The target is a transcriptional repressor from a Chloroflexota bacterium.

Target sequence: MQLFAVTMNRHSTAVDALRAGGYRLTPQRVMVLSILAERPGHLGVEEIFREVHRLYPFVDVATVYRTLQLLKRLHLVLELDVGGHARYELVEADRHHHMVCRVCGRTIDFSPRYLDQFRKSLVAEFGFAPDLEHFAVAGTCADCARKPAAAPRPATANARPRGRSADSWTP

Starting minibinder sequence: PMTPEEKVEGLRAIPKLMPQLIEGRREAEKAKDAPDPDAAPLTEADIAKIYRYLMDRFERAAQ

Predicted structure:
């Protein structure tokens, strides 16, 4: 949990940046920025929508999604493809890198220092200075790696998520 | 739980945001996206609701 004053400073900075871009402040824009500023990690559209909707019941998920796309175009928000799902976080100087479990979808943050040797390797091998502001790695978390292969069917091919979830959650 | 200094900093931060929202509301007619139906401007009621929301979050965080 980050300090409340840090959260408010992140929120205030993002609001000013939206104004400086010449865009109107709206209830949903201010609330989306507030929700993202509260959390140091990434959020999916559904998580953001639930919080916005609680305060503004007239706002639908499509409006939240369009808000996030606007904020992404303005470079106020990063969009991450994590485990096949879009996740969002505020752009800020304090960067975090992520590991995503492809089995359970859990996101695990890790220090930028774990990429120091990777960066050095790219410079040494290719003369390439990588921009590692955001980095995500898909894999299997410790909890999922310890699960036995008791069921022969992979993660229970559940009919519900394939058709409907893809249509409802992935734009 | 928050220290006394953290509580003071948090309480000071919320009022600083309110002038930004007020000024943003005044700028609404000049905004690039003023004709956009999704760009309904903040009202005074919206600003009050956002203030109460932030104060509720502060109070929960301070406990």
């Amino acid at each position: 949990m980050q300090l409340f004053a840090v959260t408010m400073n992140r929120h205030s900075t993002a609001v000013d940046a939206l104004r400086a871009g010449g865009y109107r402040l709206t209830p949903q824009r201010v609330m989306v920025l507030s929700i993202l500023a509260e959390r140091p990690g990434h959020l999916g559209v559904e998580e953001i929508f639930r919080e916005v909707h609680r305060l503004y019941p007239f706002v639908d998920v499509a409006t939240v999604y369009r808000t996030l796309q606007l904020l992404k175009r303005l470079h106020l928000v990063l969009e991450l493809d994590v485990g096949g799902h879009a996740r969002y976080e505020l752009v800020e100087a304090d960067r975090h890198h992520h590991m995503v479990c492809r089995v359970c979808g859990r996101t695990i943050d890790f220090s930028p220092r774990y990429l120091d040797q990777f960066r050095k390797s790219l410079v040494a091998e290719f003369g390439f200075a990588p921009d590692l502001e955001h980095f995500a790695v898909a894999g299997t978390c410790a909890d999922c790696a310890r699960k036995p292969a008791a069921a022969p069917r992979p993660a229970t091919a559940n009919a519900r998520p394939r058709g409907r979830s893809a249509d409802s959650w992935t734009p | 739980p928050m220290t006394p200094e953290e509580k003071v900093e948090g309480l000071r931060a919320i009022p600083k945001l309110m002038p930004q929202l007020i000024e943003g509301r005044r700028e609404a007619e000049k905004a690039k996206d003023a004709p956009d139906p999704d760009a309904a401007p903040l009202t005074e009621a919206d600003i009050a609701k956002i203030y109460r929301y932030l104060m509720d979050r502060f109070e929960r965080a301070a406990q």

Every structure and outcome described here is a model's prediction, not a laboratory measurement.

## Trial 1: A13Y and R57K

The starting sequence is our first working design. In its first helix, A13 rests against target M8. In its second, R57 hydrogen-bonds to target S34 and forms a salt bridge with target E38.

Following A13Y and R57K, the complex is predicted to be less stable, so neither is kept. Y13 still meets M8, and K57 touches E38 without either polar bond. Lysine may not match arginine's reach, but tyrosine's bulk could also be responsible.

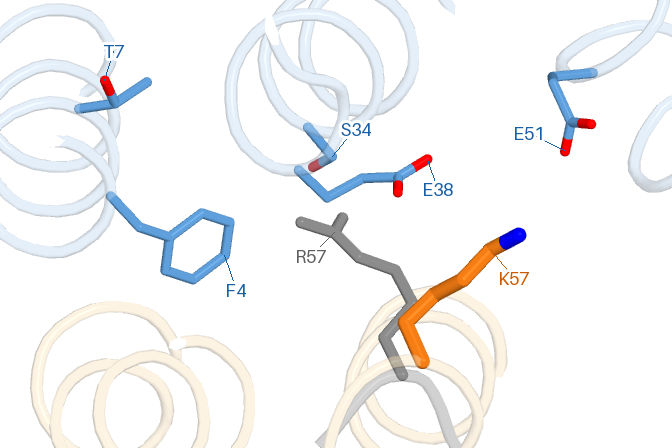
R57K near target S34 and E38, with the old side chain gray, the new one orange and target residues blue. In every panel, a dashed line is a polar contact in that particular model; the text goes by what most predictions agree on, which may be fewer bonds.

## Trial 2: A39R

A39, in the binder's loop between the helices, lies against target R24 and hydrogen-bonds to it through its backbone.

One would expect the A39R variant to bind much more weakly than the working design, and it is dropped. R39 touches target Q28 instead, while binder D38 loses its backbone bond to Q28. A long, positive side chain probably sits poorly near the target's arginine.

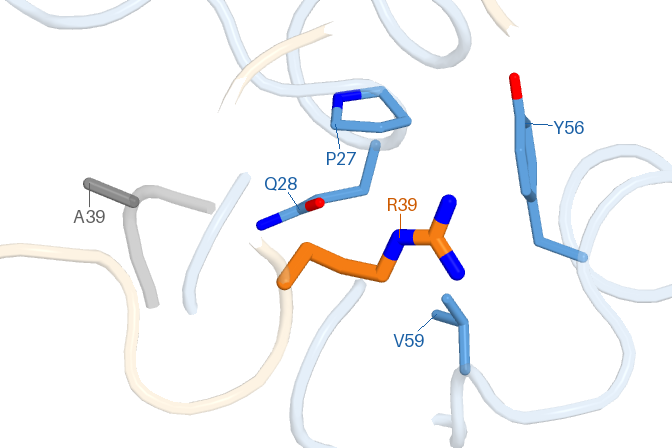
A39R near target P27 and Q28, with the old binder superimposed on the new pose.

## Trial 3: R25M and L54K

Binder R25, in the first helix, has no lasting target contact. L54, in the second, leans on target M8.

In simulations, the R25M/L54K variant is predicted to bind more favorably, and it becomes the working design. M25 makes no lasting contact either. K54 still meets M8 and adds hydrogen bonds to target H11 and S34. Lysine plausibly suits this mixed surface, with a greasy stem and a polar tip, though neither edit is tested alone.

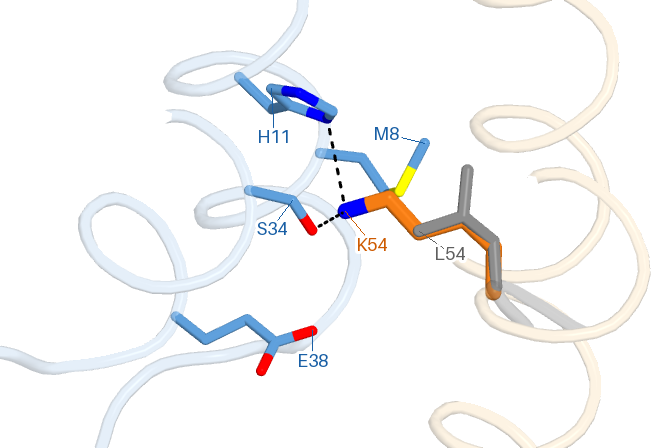
L54K among target M8, H11, S34 and E38.

## Trial 4: G24D and A28Y

Both positions are in the binder's first helix. G24 grazes target R19 and L25, while A28 touches target R24 and bonds to it through its backbone.

Following G24D and A28Y, the modelled complex is far less stable, and both are discarded. The variant cannot be placed reliably on the target. Either larger side chain might crowd a spot where the helix approaches closely.

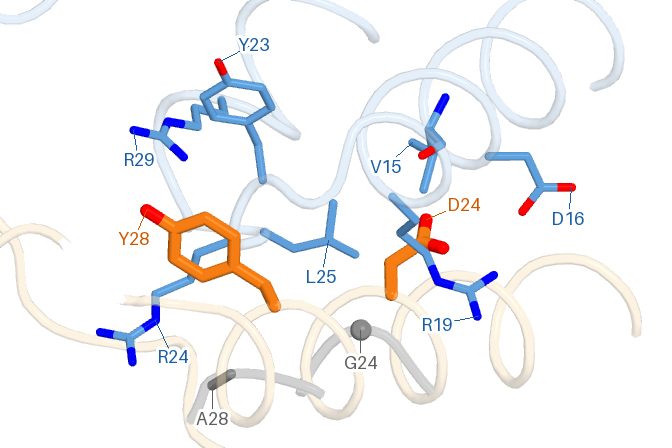
G24D and A28Y near target R19, R24 and L25, with the variant superimposed on the earlier pose.

## Trial 5: G24R and L42G

G24R again replaces the glycine skirting target R19 and L25. L42, in the binder's loop, pairs backbones with target L25 and nestles against L25, T26, P27 and V30.

One would expect this variant to bind far more weakly, so the working design stands. No dependable binding arrangement emerges. Removing leucine probably costs a hydrophobic anchor, although arginine could also crowd position 24.

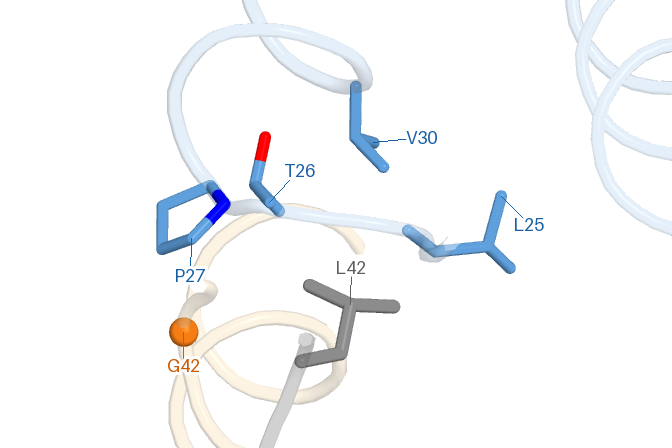
L42G beside target L25, T26, P27 and V30.

## Trial 6: K49I

K49, in the binder's second helix, touches target L55 and Y56 and hydrogen-bonds to the backbone of L55.

In simulations, K49I is predicted to bind about as favorably as the working design, and it is not adopted. Isoleucine keeps the contacts but cannot make that hydrogen bond, suggesting that the nonpolar contact is enough here.

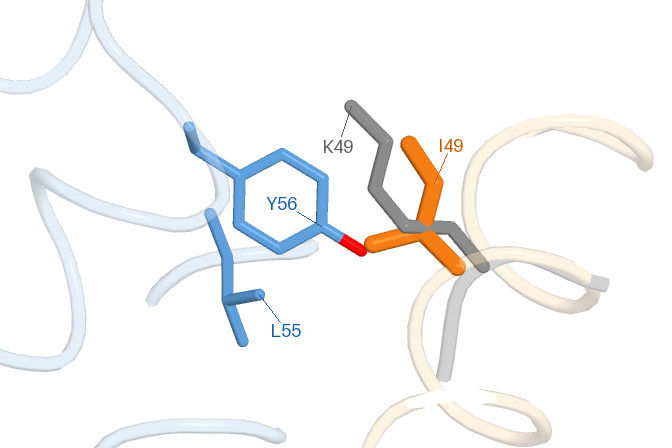
K49I beside target L55 and Y56.

## Trial 7: A31E

A31, in the binder's loop, tucks against target Y23 and R24.

Following A31E, the predicted complex is much less stable, and alanine stays. E31 finds no lasting partner, and binder A28, A34 and P41 all lose contacts with target R24. Despite its complementary charge, glutamate may be too large for the loop to settle around that arginine.

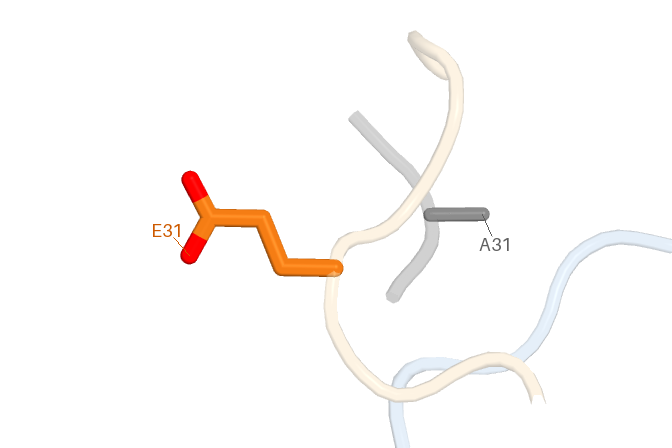
A31E, with the old binder superimposed on the new pose and no target residue near enough to draw.

## Trial 8: K32L

Binder loop residue K32 hydrogen-bonds to the backbone of target G21, pairs backbones with G22, and lies along G22 and Y23.

One would expect K32L to bind much more weakly than the working design, and it is set aside. Its position on the target becomes uncertain. Leucine has no amino tip to offer G21, which may help unseat the loop.

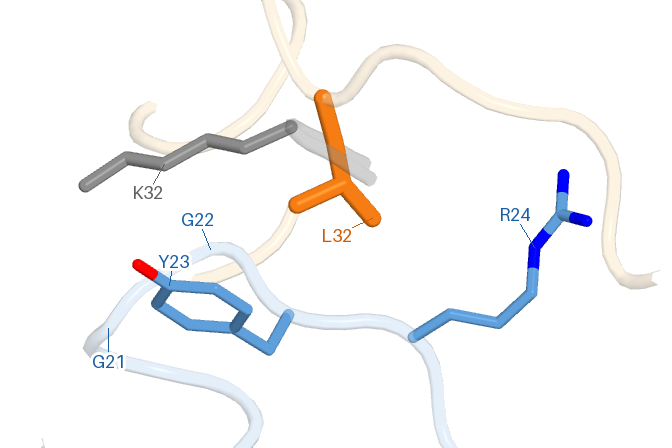
K32L near target G21, G22 and Y23, with the variant superimposed on the earlier pose.

## Trial 9: D38I and R57G

In the binder's loop, D38 forms a salt bridge with target R66 and a backbone bond to target Q28. Binder R57 pairs with target E38.

In simulations, the D38I/R57G variant is computed to bind far less favorably, and it is dropped. No reliable complex is found. Each edit removes a charge partner, and glycine may also loosen the helix, so their effects cannot be separated.

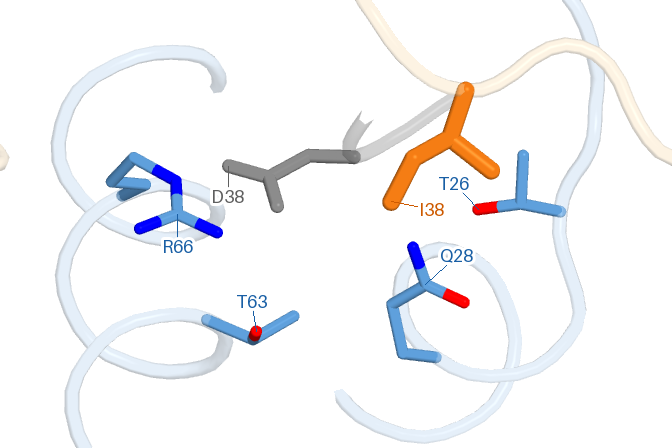
D38I near target Q28 and R66.

## Trial 10: K32P

This edit returns to the binder lysine that holds target G21, G22 and Y23.

Following K32P, the complex is predicted to be less stable, and lysine stays. P32 only brushes target R24, and binder A28 and A31 lose their hold on R24. Like leucine, proline lacks the amino tip, which may explain both losses. The contacts do not show why proline costs less.

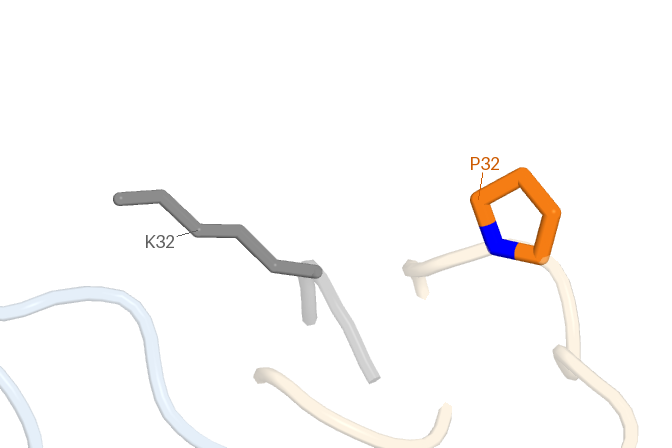
K32P, with the old binder superimposed on the new pose and no target residue within drawing range.

## Trial 11: A31K and A61N

Binder A31 sits against target Y23 and R24. A61, near the end of the second helix, skims target F4.

One would expect the A31K/A61N variant to bind far more weakly, and neither edit is kept. The model cannot place it with confidence. Together with A31E, this suggests that position 31 lacks room for a long side chain of either charge, though A61N may contribute.

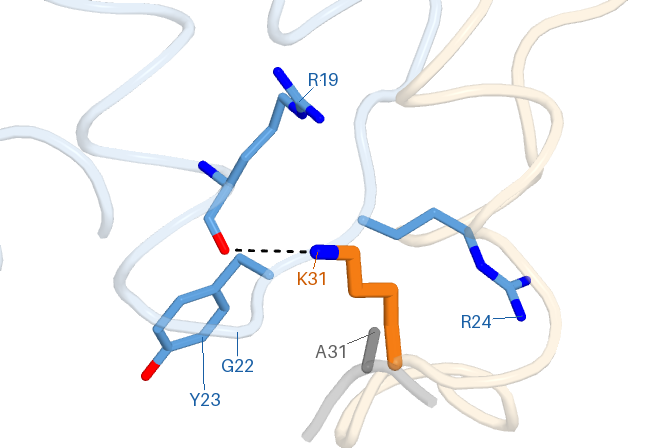
A31K near target G22, Y23 and R24.

## Trial 12: A61E

Here binder A61, with its faint contact to target F4, changes alone.

In simulations, A61E is predicted to bind about as favorably as the working design, which is retained. E61 just reaches target Q2 and F4, as fits a tolerant edge position. Binder R57 trades its salt bridge with target E38 for contacts with target F4 and T7, so that bridge appears replaceable.

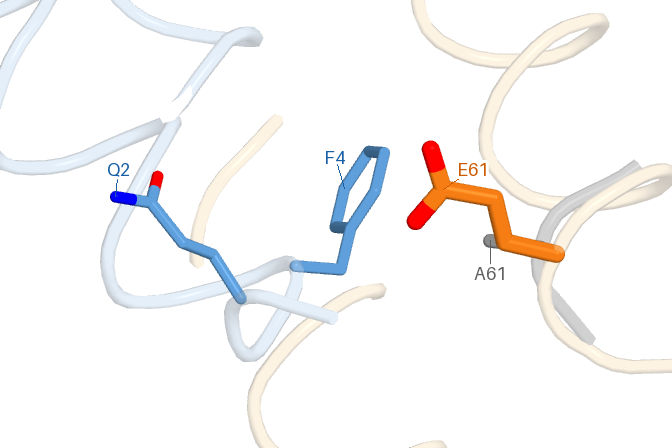
A61E beside target Q2 and F4.

## Trial 13: D33E and F58M

Binder loop residue D33 touches target Y23, bonds to the backbone of R24 and forms a salt bridge with R29. F58, in the second helix, rests on target F4.

Following D33E and F58M, the computed complex is much less stable, and both are discarded. E33 keeps those interactions and adds a salt bridge to R24, while M58 still meets F4. However, binder Q20, A31 and A39 lose contacts. The longer acid may displace the loop, or the lost aromatic ring may matter.

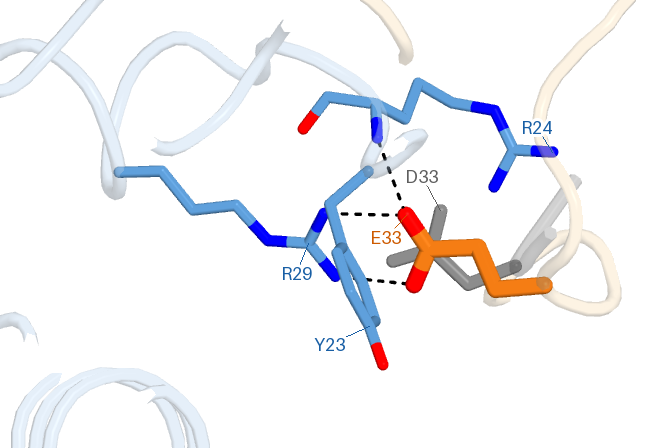
D33E among target Y23, R24 and R29.

## Trial 14: A13G

Binder A13 presents its methyl group to target M8.

One would expect A13G to bind more weakly than the working design, so alanine remains. G13 scarcely reaches M8, and binder Q20 loses target D16. Glycine removes nonpolar surface and probably weakens the helix.

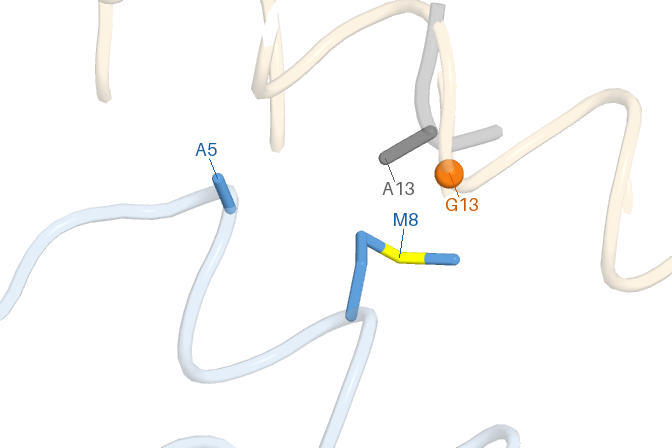
A13G near target A5 and M8.

## Trial 15: I14V

I14, in the binder's first helix, fits against target F4 and M8.

In simulations, I14V is computed to bind far less favorably, and it is dropped. No trustworthy placement emerges. Valine is only one carbon smaller, so this hydrophobic patch may demand a close fit.

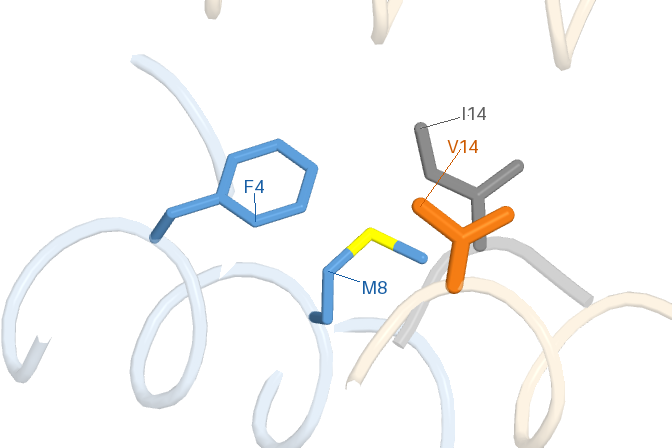
I14V beside target F4 and M8.

## Trial 16: E9D

E9, early in the binder's first helix, lightly touches target A5.

Following E9D, the predicted complex is less stable, and glutamate stays. D9 makes the same faint contact, so the interface does not explain the loss. Aspartate's poorer fit in helices is one possibility.

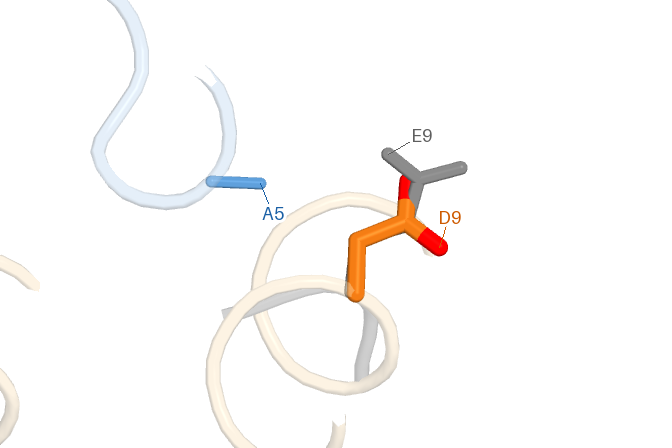
E9D beside target A5.

## Trial 17: P19R

Binder P19 lies within the first helix and has no lasting target contact.

One would expect P19R to bind more tightly, and it becomes the working design. The new arginine makes no lasting contact either, but binder E23 gains a salt bridge to the target's R19, and binder L17 regains target H11. Replacing proline probably regularizes the helix and repositions these neighbors.

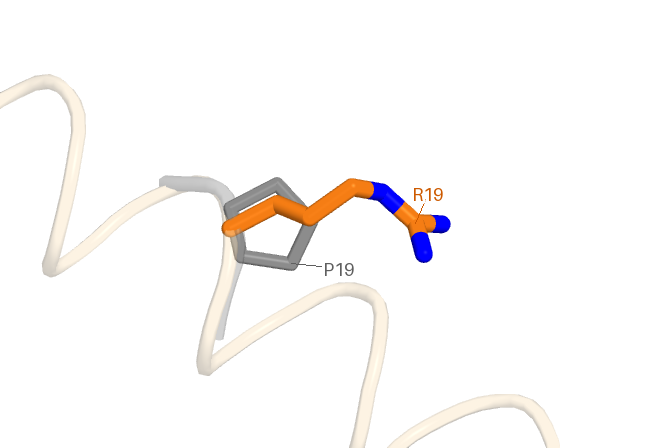
P19R, with no target residue close enough to draw.

## Trial 18: L17N

L17, in the binder's first helix, sits against target M8 and H11.

In simulations, L17N is predicted to bind far less favorably than the working design, and it is not kept. The variant has no convincing placement. Polar asparagine probably cannot replace leucine's hydrophobic contact.

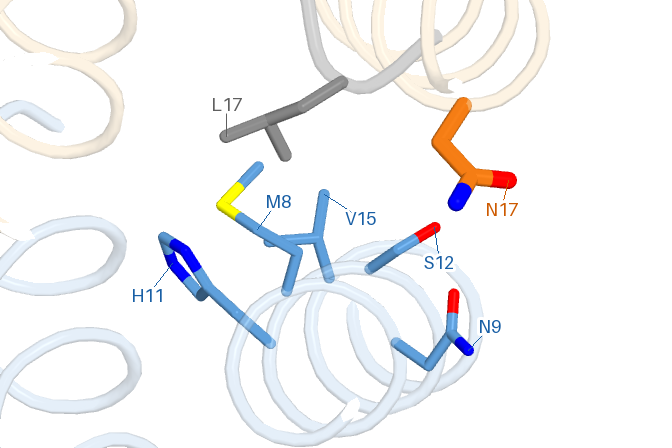
L17N near target M8 and H11, with the variant superimposed on the earlier pose.

## What this target wants

The best design overall carries P19R, R25M and L54K. Its interface is modelled with confidence, and it is predicted to bind better than the start.

Final sequence: PMTPEEKVEGLRAIPKLMRQLIEGMREAEKAKDAPDPDAAPLTEADIAKIYRYKMDRFERAAQ

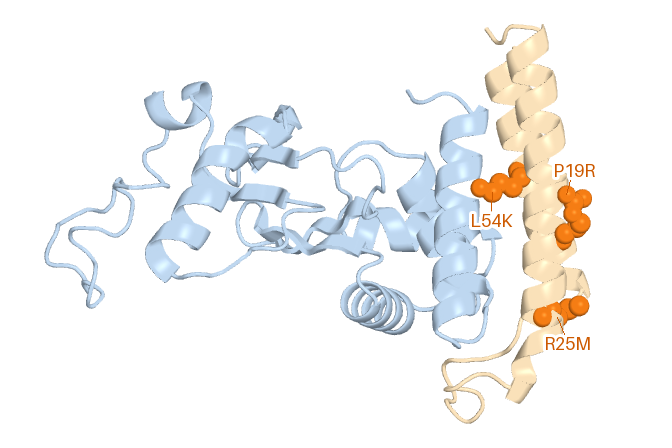
The final complex, with the target pale blue, the binder pale orange and the changed side chains as orange spheres.

The predictions favor close-fitting nonpolar side chains against target F4 and M8, supplied by binder A13, I14 and L17. Shrinking these or making position 17 polar is disfavored. Nearby, they favor lysine at binder position 54, reaching target H11 and S34, and no proline at binder position 19.

Along target G21 to R29, the predictions favor a snug binder loop, with alanine at 31 and 39 and lysine at 32. Long, charged replacements for those alanines are best avoided. Paired edits give less certain support for keeping binder G24 and A28 small, L42 and F58 hydrophobic, and D33 and D38 as short acids facing target R29 and R66. Binder positions 49 and 61 appear more tolerant.